Mutating a minibinder against an AsnC family transcriptional regulator

The target is an AsnC family transcriptional regulator from Bacteroidota.

Target sequence: MKLDTIDAKILTFLQQDSKITYKQLSDKLNLSSTAIHERIKKLEKNKVIDKYVALVDRKKINKELLVLSHIKLAQHSQESIKQFEKDILEQKEILSCYHVSCDYDYIIKMAFENMDDYRDFMINRLTKIQSIGSTQSTFVISELKETLEYYI

Starting binder: SGLAEAMRPAAEEFDRVMRGSPHYREVRRLARQALEAARQGDYERVDQLLKRIGKIIDNMAEEEKERVRRAMYALSRMMDAMFNEIKRQQ

Predicted structure:
């Protein structure tokens, strides 16, 4: 499906504030509220708008420690890769897992309340994922820019 | 043993970072005990001692912000060393 200019502008506004009203969009784009509604419904139906979620400030829910870990697999068999991916998807502390093209196989991002929770997860839970051979971890000192907004 | 050797560089950096902290005497004692437990292959004791060190870091005052940052990194290197040694022996 090809996006037109109006749809691109609608997506831009929605990514910045999904509570923007059809009236506000209508005024900004010089289209009727009905036309805006129809366009948004089409974007939702076609999964261009995948879903709506709230972004939570992790520090206000006591997830102050953000960790990036580089993972090497012990073995690169198809079964080991499938088992790793299954085991990683089950871990609620893991926010992101990227299969990467570098000396490491994966980069995972995790959030914890404190150093003790991070220690316990790494030593007592992550070590039990058989396919992991080694890790190298880095703490995030500050998030200078963190956005889910795509430039369109 | 292999764990003590793997942990030593990070433990030495941790000692340097914590020098001058009000917590230095306690963390120095815990880190020395962790290295001794690592020499004995006592992985459970190493884990318990790293847990206590982590709790001290978690409770350090705001004015020690830069020391906390460096201490967290040194502690994470000790945890990676333990993780990697556990995996090597599997």
């Amino acid at each position: 499906m090809k996006l037109d200019t109006i749809d691109a502008k609608i997506l831009t506004f929605l990514q910045q504030d999904s509570k923007i009203t059809y009236k506000q969009l209508s005024d900004k784009l010089n289209l009727s509220s009905t036309a805006i509604h129809e366009r948004i419904k089409k974007l939702e139906k076609n999964k261009v708008i995948d879903k709506y979620v709230a972004l939570v400030d992790r520090k206000k829910i006591n997830k102050e420690l953000l960790v990036l870990s580089h993972i090497k697999l012990a073995q690169h068999s198809q079964e080991s890769i499938k088992q790793f991916e299954k085991d990683i998807l089950e871990q609620k502390e893991i926010l992101s897992c990227y299969h990467v093209s570098c000396d490491y196989d994966y980069i995972i991002k995790m959030a914890f309340e404190n150093m003790d929770d991070y220690r316990d997860f790494m030593i007592n839970r992550l070590t039990k994922i058989q396919s992991i051979g080694s890790t190298q971890s880095t703490f995030v000192i500050s998030e200078l820019k963190e956005t889910l907004e795509y430039y369109i | 043993s292999g764990l003590a050797e793997a942990m030593r560089p990070a433990a030495e950096e941790f000692d340097r970072v914590m020098r001058g902290s009000p917590h230095y005497r306690e963390v120095r004692r815990l880190a020395r005990q962790a290295l001794e437990a690592a020499r004995q292959g006592d992985y459970e004791r190493v884990d318990q001692l790293l847990k206590r060190i982590g709790k001290i870091i978690d409770n350090m005052a705001e004015e020690e912000k830069e020391r906390v940052r460096r201490a967290m990194y040194a502690l994470s290197r000790m945890m990676d060393a333990m993780f990697n040694e556990i995996k090597r022996q599997q």

All structures and binding effects here are model predictions, and experiments might show otherwise.

What happens when the binder takes D47→N and M79→I together? D47 forms a salt bridge with target R119, while M79 rests against target Y118 and R119. Predicted binding is stronger, and this variant becomes the baseline, the design to beat. N47 hydrogen-bonds to R119, I79 additionally reaches target M122 and I123, and binder K55 gains a salt bridge with target D116. Branched isoleucine may fit this hydrophobic patch better, though the two mutations are not separated here.

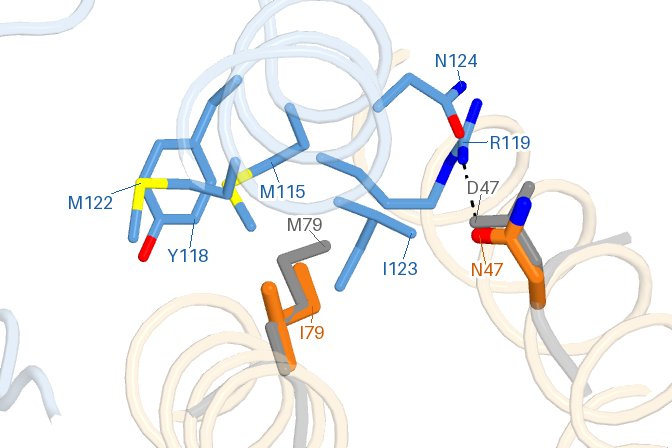
D47→N and M79→I, with old side chains gray, new ones orange and target residues, including Y118, R119, M122 and I123, blue. Each close-up shows one of several predicted models, with close polar atoms joined by dashes; some don't hold up in repeat predictions, and the text doesn't count them.

Does S76→G matter, given that the binder's serine lies against target F139? Predicted affinity hardly moves, so the baseline keeps serine. Glycine only grazes target M115 and F139. Binder D80 gains a hydrogen bond to target Y118 while binder K55 loses its salt bridge, among other shifts that may cancel out.

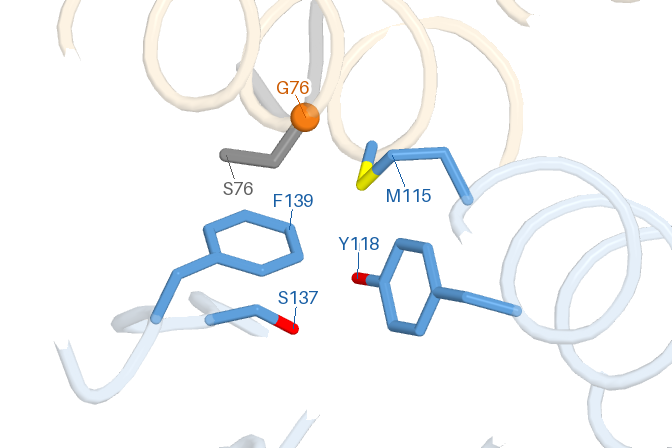
S76→G beside target M115, Y118 and F139.

What about M82→L, where the binder's methionine touches target I123? The variant is predicted to bind more tightly, and L82 joins the baseline. Leucine meets the same I123, and binder Q90 gains a hydrogen bond to the backbone of target T127. Being less flexible than methionine, leucine may give up less freedom on binding.

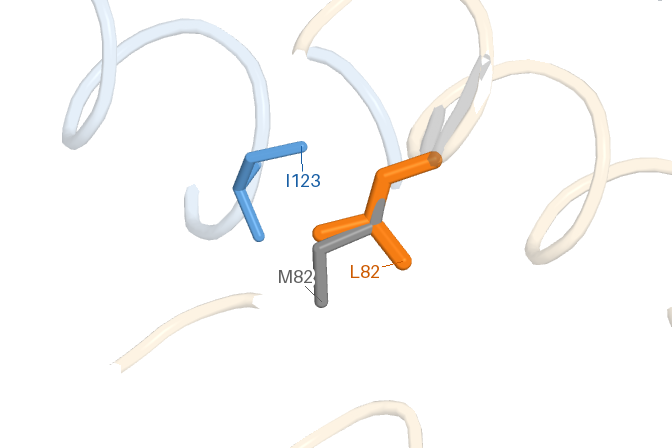
M82→L next to target I123.

How does the binder respond to S76→W with D80→Q? In this baseline S76 touches target Y118 and F139, while D80 lies along target Q136 and S137, hydrogen-bonding to the latter's side chain and backbone. The modelled interface deteriorates sharply, and neither mutation is kept. No reliable bound structure emerges. Tryptophan may be too bulky, or glutamine may disrupt the bonds to S137.

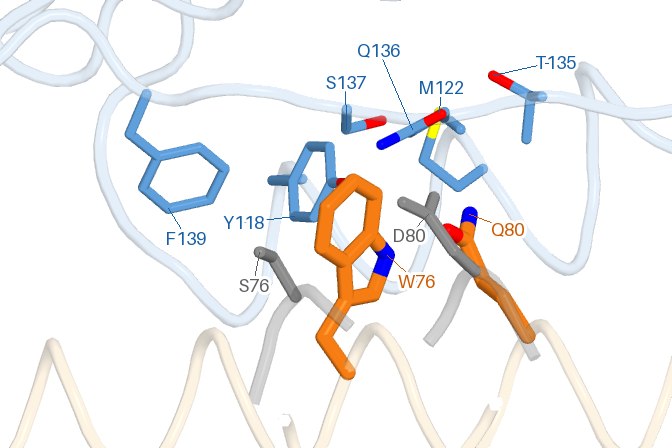
S76→W and D80→Q laid onto the baseline's pose, near target Y118, Q136, S137 and F139.

Suppose S76→G is paired with N47→D: what follows? Binder N47 hydrogen-bonds to target R119 and touches I123, and S76 sits against target Y118 and F139. Predicted binding is about the same, leaving the baseline unchanged. D47 restores the salt bridge to R119, glycine makes only glancing contact, and binder K55 loses its salt bridge. Since S76→G alone was neutral earlier, aspartate and asparagine seem similarly suitable, which points to I79 as the likelier source of the first variant's gain.

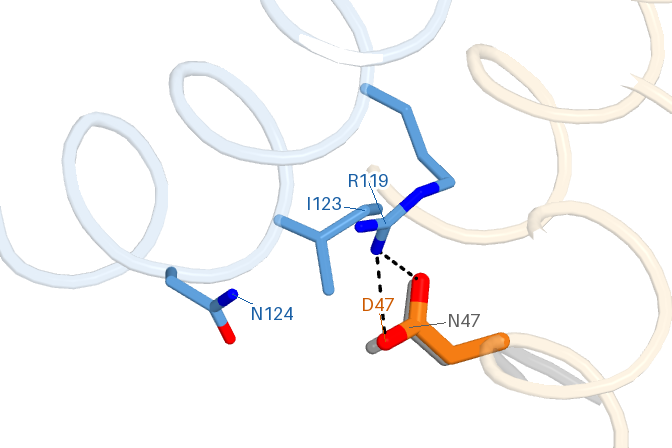
N47→D near target R119 and I123.

What would G54→D and S76→L do together? Binder G54 scarcely reaches target M115, and S76 adjoins the target's Y118 and F139 rings. By the model, this variant is far less likely to bind, and it is set aside. It cannot be placed on the target with confidence. Both mutations enlarge small residues, so crowding is plausible, as is a penalty for putting charge beside M115.

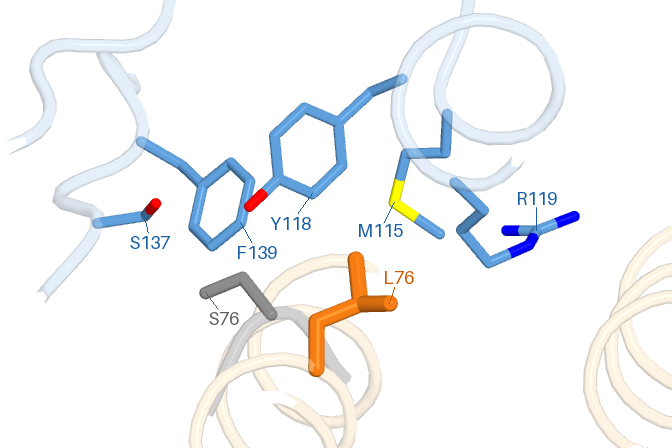
S76→L among target M115, Y118 and F139.

Where does swapping hydrophobic side chains, L82→I and F83→M, lead? Binder L82 touches target I123, and F83 nestles among target M122, L126, T127, I132, S134 and T135. Predicted binding is much weaker, so the baseline stands. I82 still meets I123, but M83 no longer reaches M122 or S134, and binder K55 loses its salt bridge. An aromatic ring probably fills this hollow between helix and strand better, although isoleucine's poorer fit to a helix could also contribute.

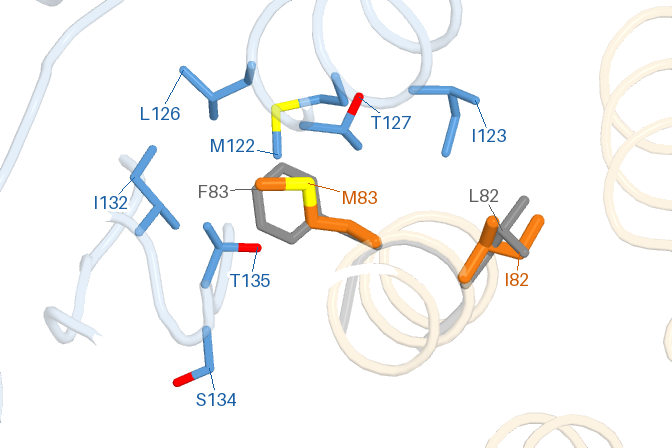
L82→I and F83→M with target M122, I123, L126, I132 and S134.

How do L75→K and K87→N fare? Binder L75 leans on target M115, while K87 hydrogen-bonds to the target backbone at T127, I129 and I132. The pair is expected to reduce affinity greatly and is dropped. With no dependable complex to inspect, the reasons are conjecture: lysine brings charge to a hydrophobic contact, and asparagine may be too short to reach those backbone carbonyls.

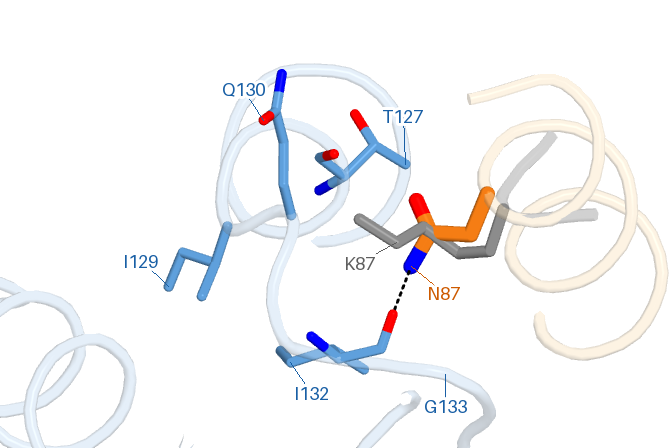
K87→N by target T127, I129 and I132.

What comes of K51→E alongside S76→L? Binder K51 lies against target R119, positive beside positive, and S76 contacts target Y118 and F139. The variant is predicted to bind far more weakly, and the baseline holds. The model finds no convincing placement. Glutamate ought to complement arginine, so suspicion falls on leucine, shared with an earlier poor variant, though it is not tested alone.

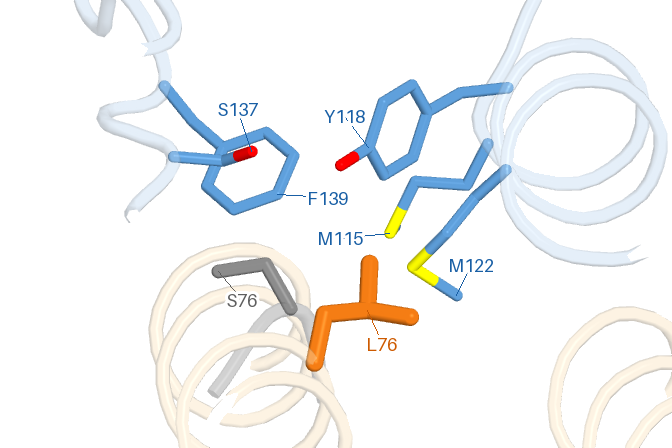
S76→L near target Y118, S137 and F139.

And if the binder takes N47→S and I79→M? N47 hydrogen-bonds to target R119 and touches I123, while I79 contacts target Y118, R119 and I123. The modelled interface deteriorates greatly, so both mutations are discarded. S47 keeps the bond to R119, but neither new residue reaches I123, and binder K55 loses its salt bridge. This fits the idea that covering I123 matters, without showing which mutation costs more.

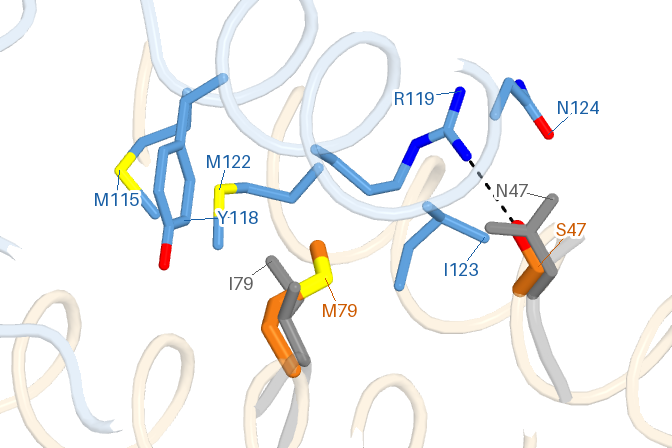
N47→S and I79→M facing target Y118, R119 and I123.

What is the effect of the aromatic pair K51→W and D80→Y? Binder K51 adjoins target R119, and D80 hydrogen-bonds to target S137. Binding becomes much less likely, by the model, and the baseline is retained. No trustworthy bound arrangement appears. Either ring might clash, and tyrosine probably cannot reproduce aspartate's bonds to the strand.

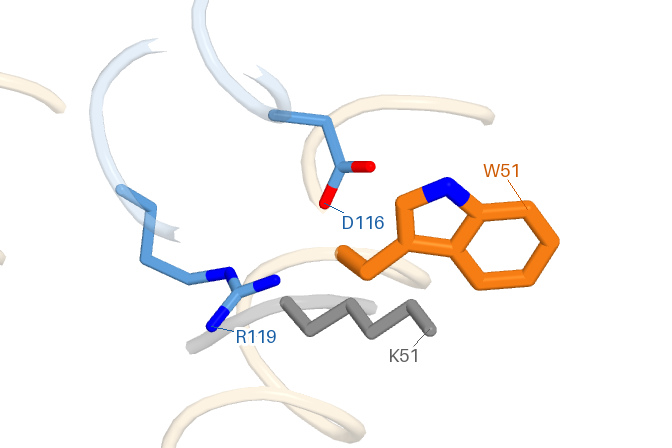
K51→W laid onto the baseline's pose, beside target D116 and R119.

What should we expect from Y73→P with S76→G, both in the binder's fourth helix? Y73 only brushes target S137, while S76 touches target Y118 and F139. Predicted binding is much stronger, and both mutations enter the baseline. P73 and G76 make only faint contact around F139. Binder D80 gains a hydrogen bond to Y118 but sits less snugly on the target strand, and binder M72 leaves F139.

These contacts do not explain so large a gain. S76→G made little difference before, which implicates proline or the combination. Proline usually disturbs a helix, and here it might, with glycine, let the helix settle differently against the target.

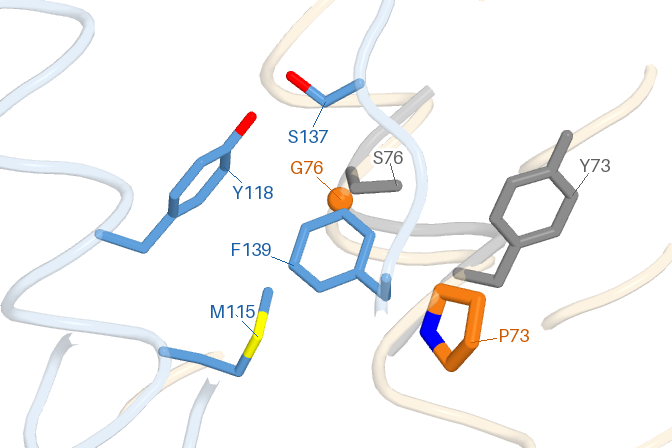
Y73→P and S76→G near target M115, Y118, S137 and F139.

How do the smaller polar side chains of K51→T and D80→S compare? Binder K51 still neighbors target R119, and D80 now hydrogen-bonds to target Y118 and S137. The mutations are expected to reduce affinity and are not adopted. T51 hydrogen-bonds to R119, but S80 hardly reaches the target, and binder N47 loses touch with target I123. Losing aspartate's bonds probably outweighs any relief of charge repulsion.

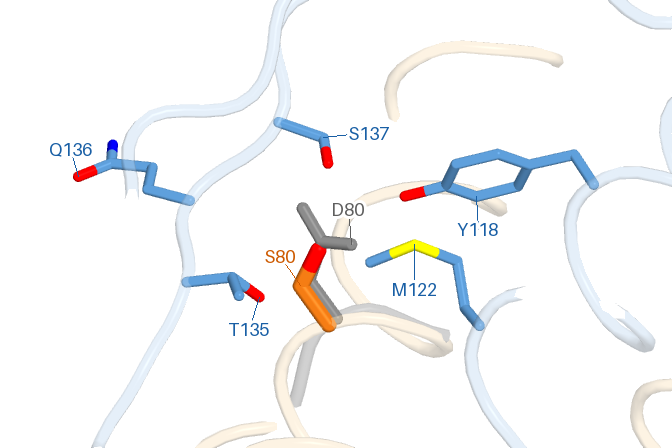
D80→S opposite target Y118, T135 and S137.

Does P22→S change anything? This binder proline sits in a loop with no lasting target contact. Predicted binding is essentially unchanged, and proline stays. Serine makes no steady contact either, which probably explains the result.

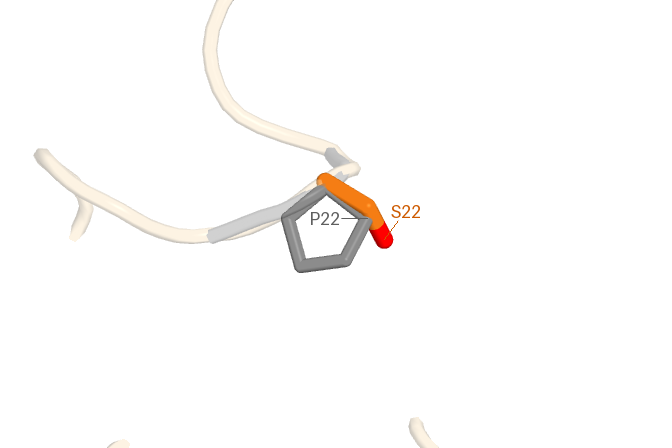
P22→S, with no target residue near enough to draw.

What do D58→G and Q90→R bring? Binder D58 touches target N114 and M115 and hydrogen-bonds to the target backbone at M115 and D116, while Q90 bonds to the backbone of target T127. The variant is predicted to bind more weakly and is not carried forward. G58 has no steady contact, and R90 merely skims T127. Aspartate probably caps the start of the target helix, which glycine cannot do, but either loss could be responsible.

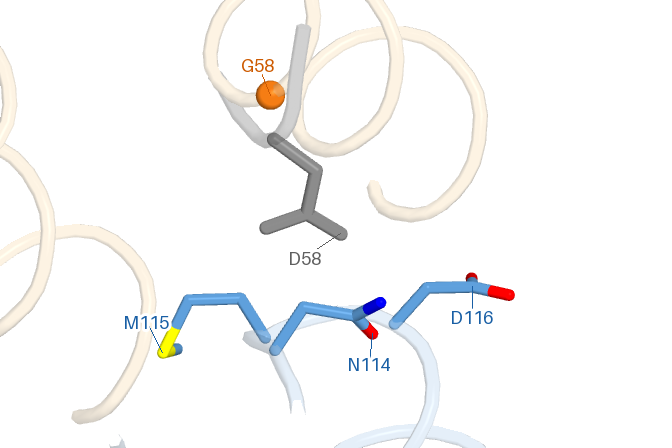
D58→G beside target N114, M115 and D116.

The best design overall carries D47→N, Y73→P, S76→G, M79→I and M82→L, and is predicted to bind much more tightly than the start, with a confidently modelled interface.

Final binder: SGLAEAMRPAAEEFDRVMRGSPHYREVRRLARQALEAARQGDYERVNQLLKRIGKIIDNMAEEEKERVRRAMPALGRMIDALFNEIKRQQ

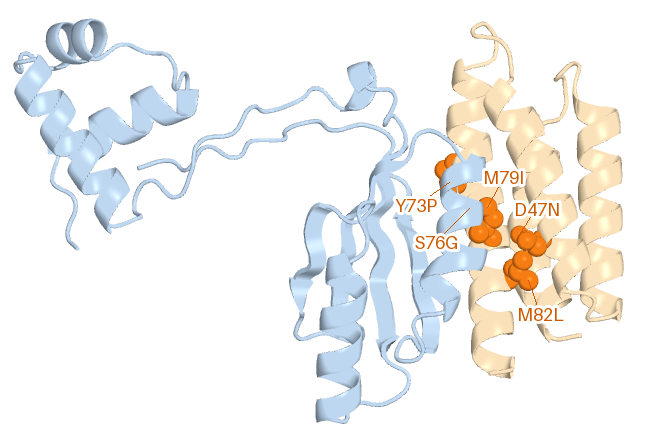
The final complex, with the target pale blue, the binder pale orange and side chains that differ from the start as orange spheres.

What, then, does this target want? The predictions favor a hydrophobic face on the binder's fourth helix: M72 and L75 against target M115, I79 and L82 over target I123, and aromatic F83 between the target's helix and strand. Around that face, they favor polar side chains that reach the target backbone, notably binder D58, D80 and K87, with asparagine or aspartate at binder position 47 to meet target R119. They also favor binder P73 together with G76.

The changes to avoid, with the caution that each was tried alongside another mutation, are bulk at binder positions 54, 76 and 80, charge at 75, methionine at 79 or 83, and shorter side chains at 58, 80 or 87.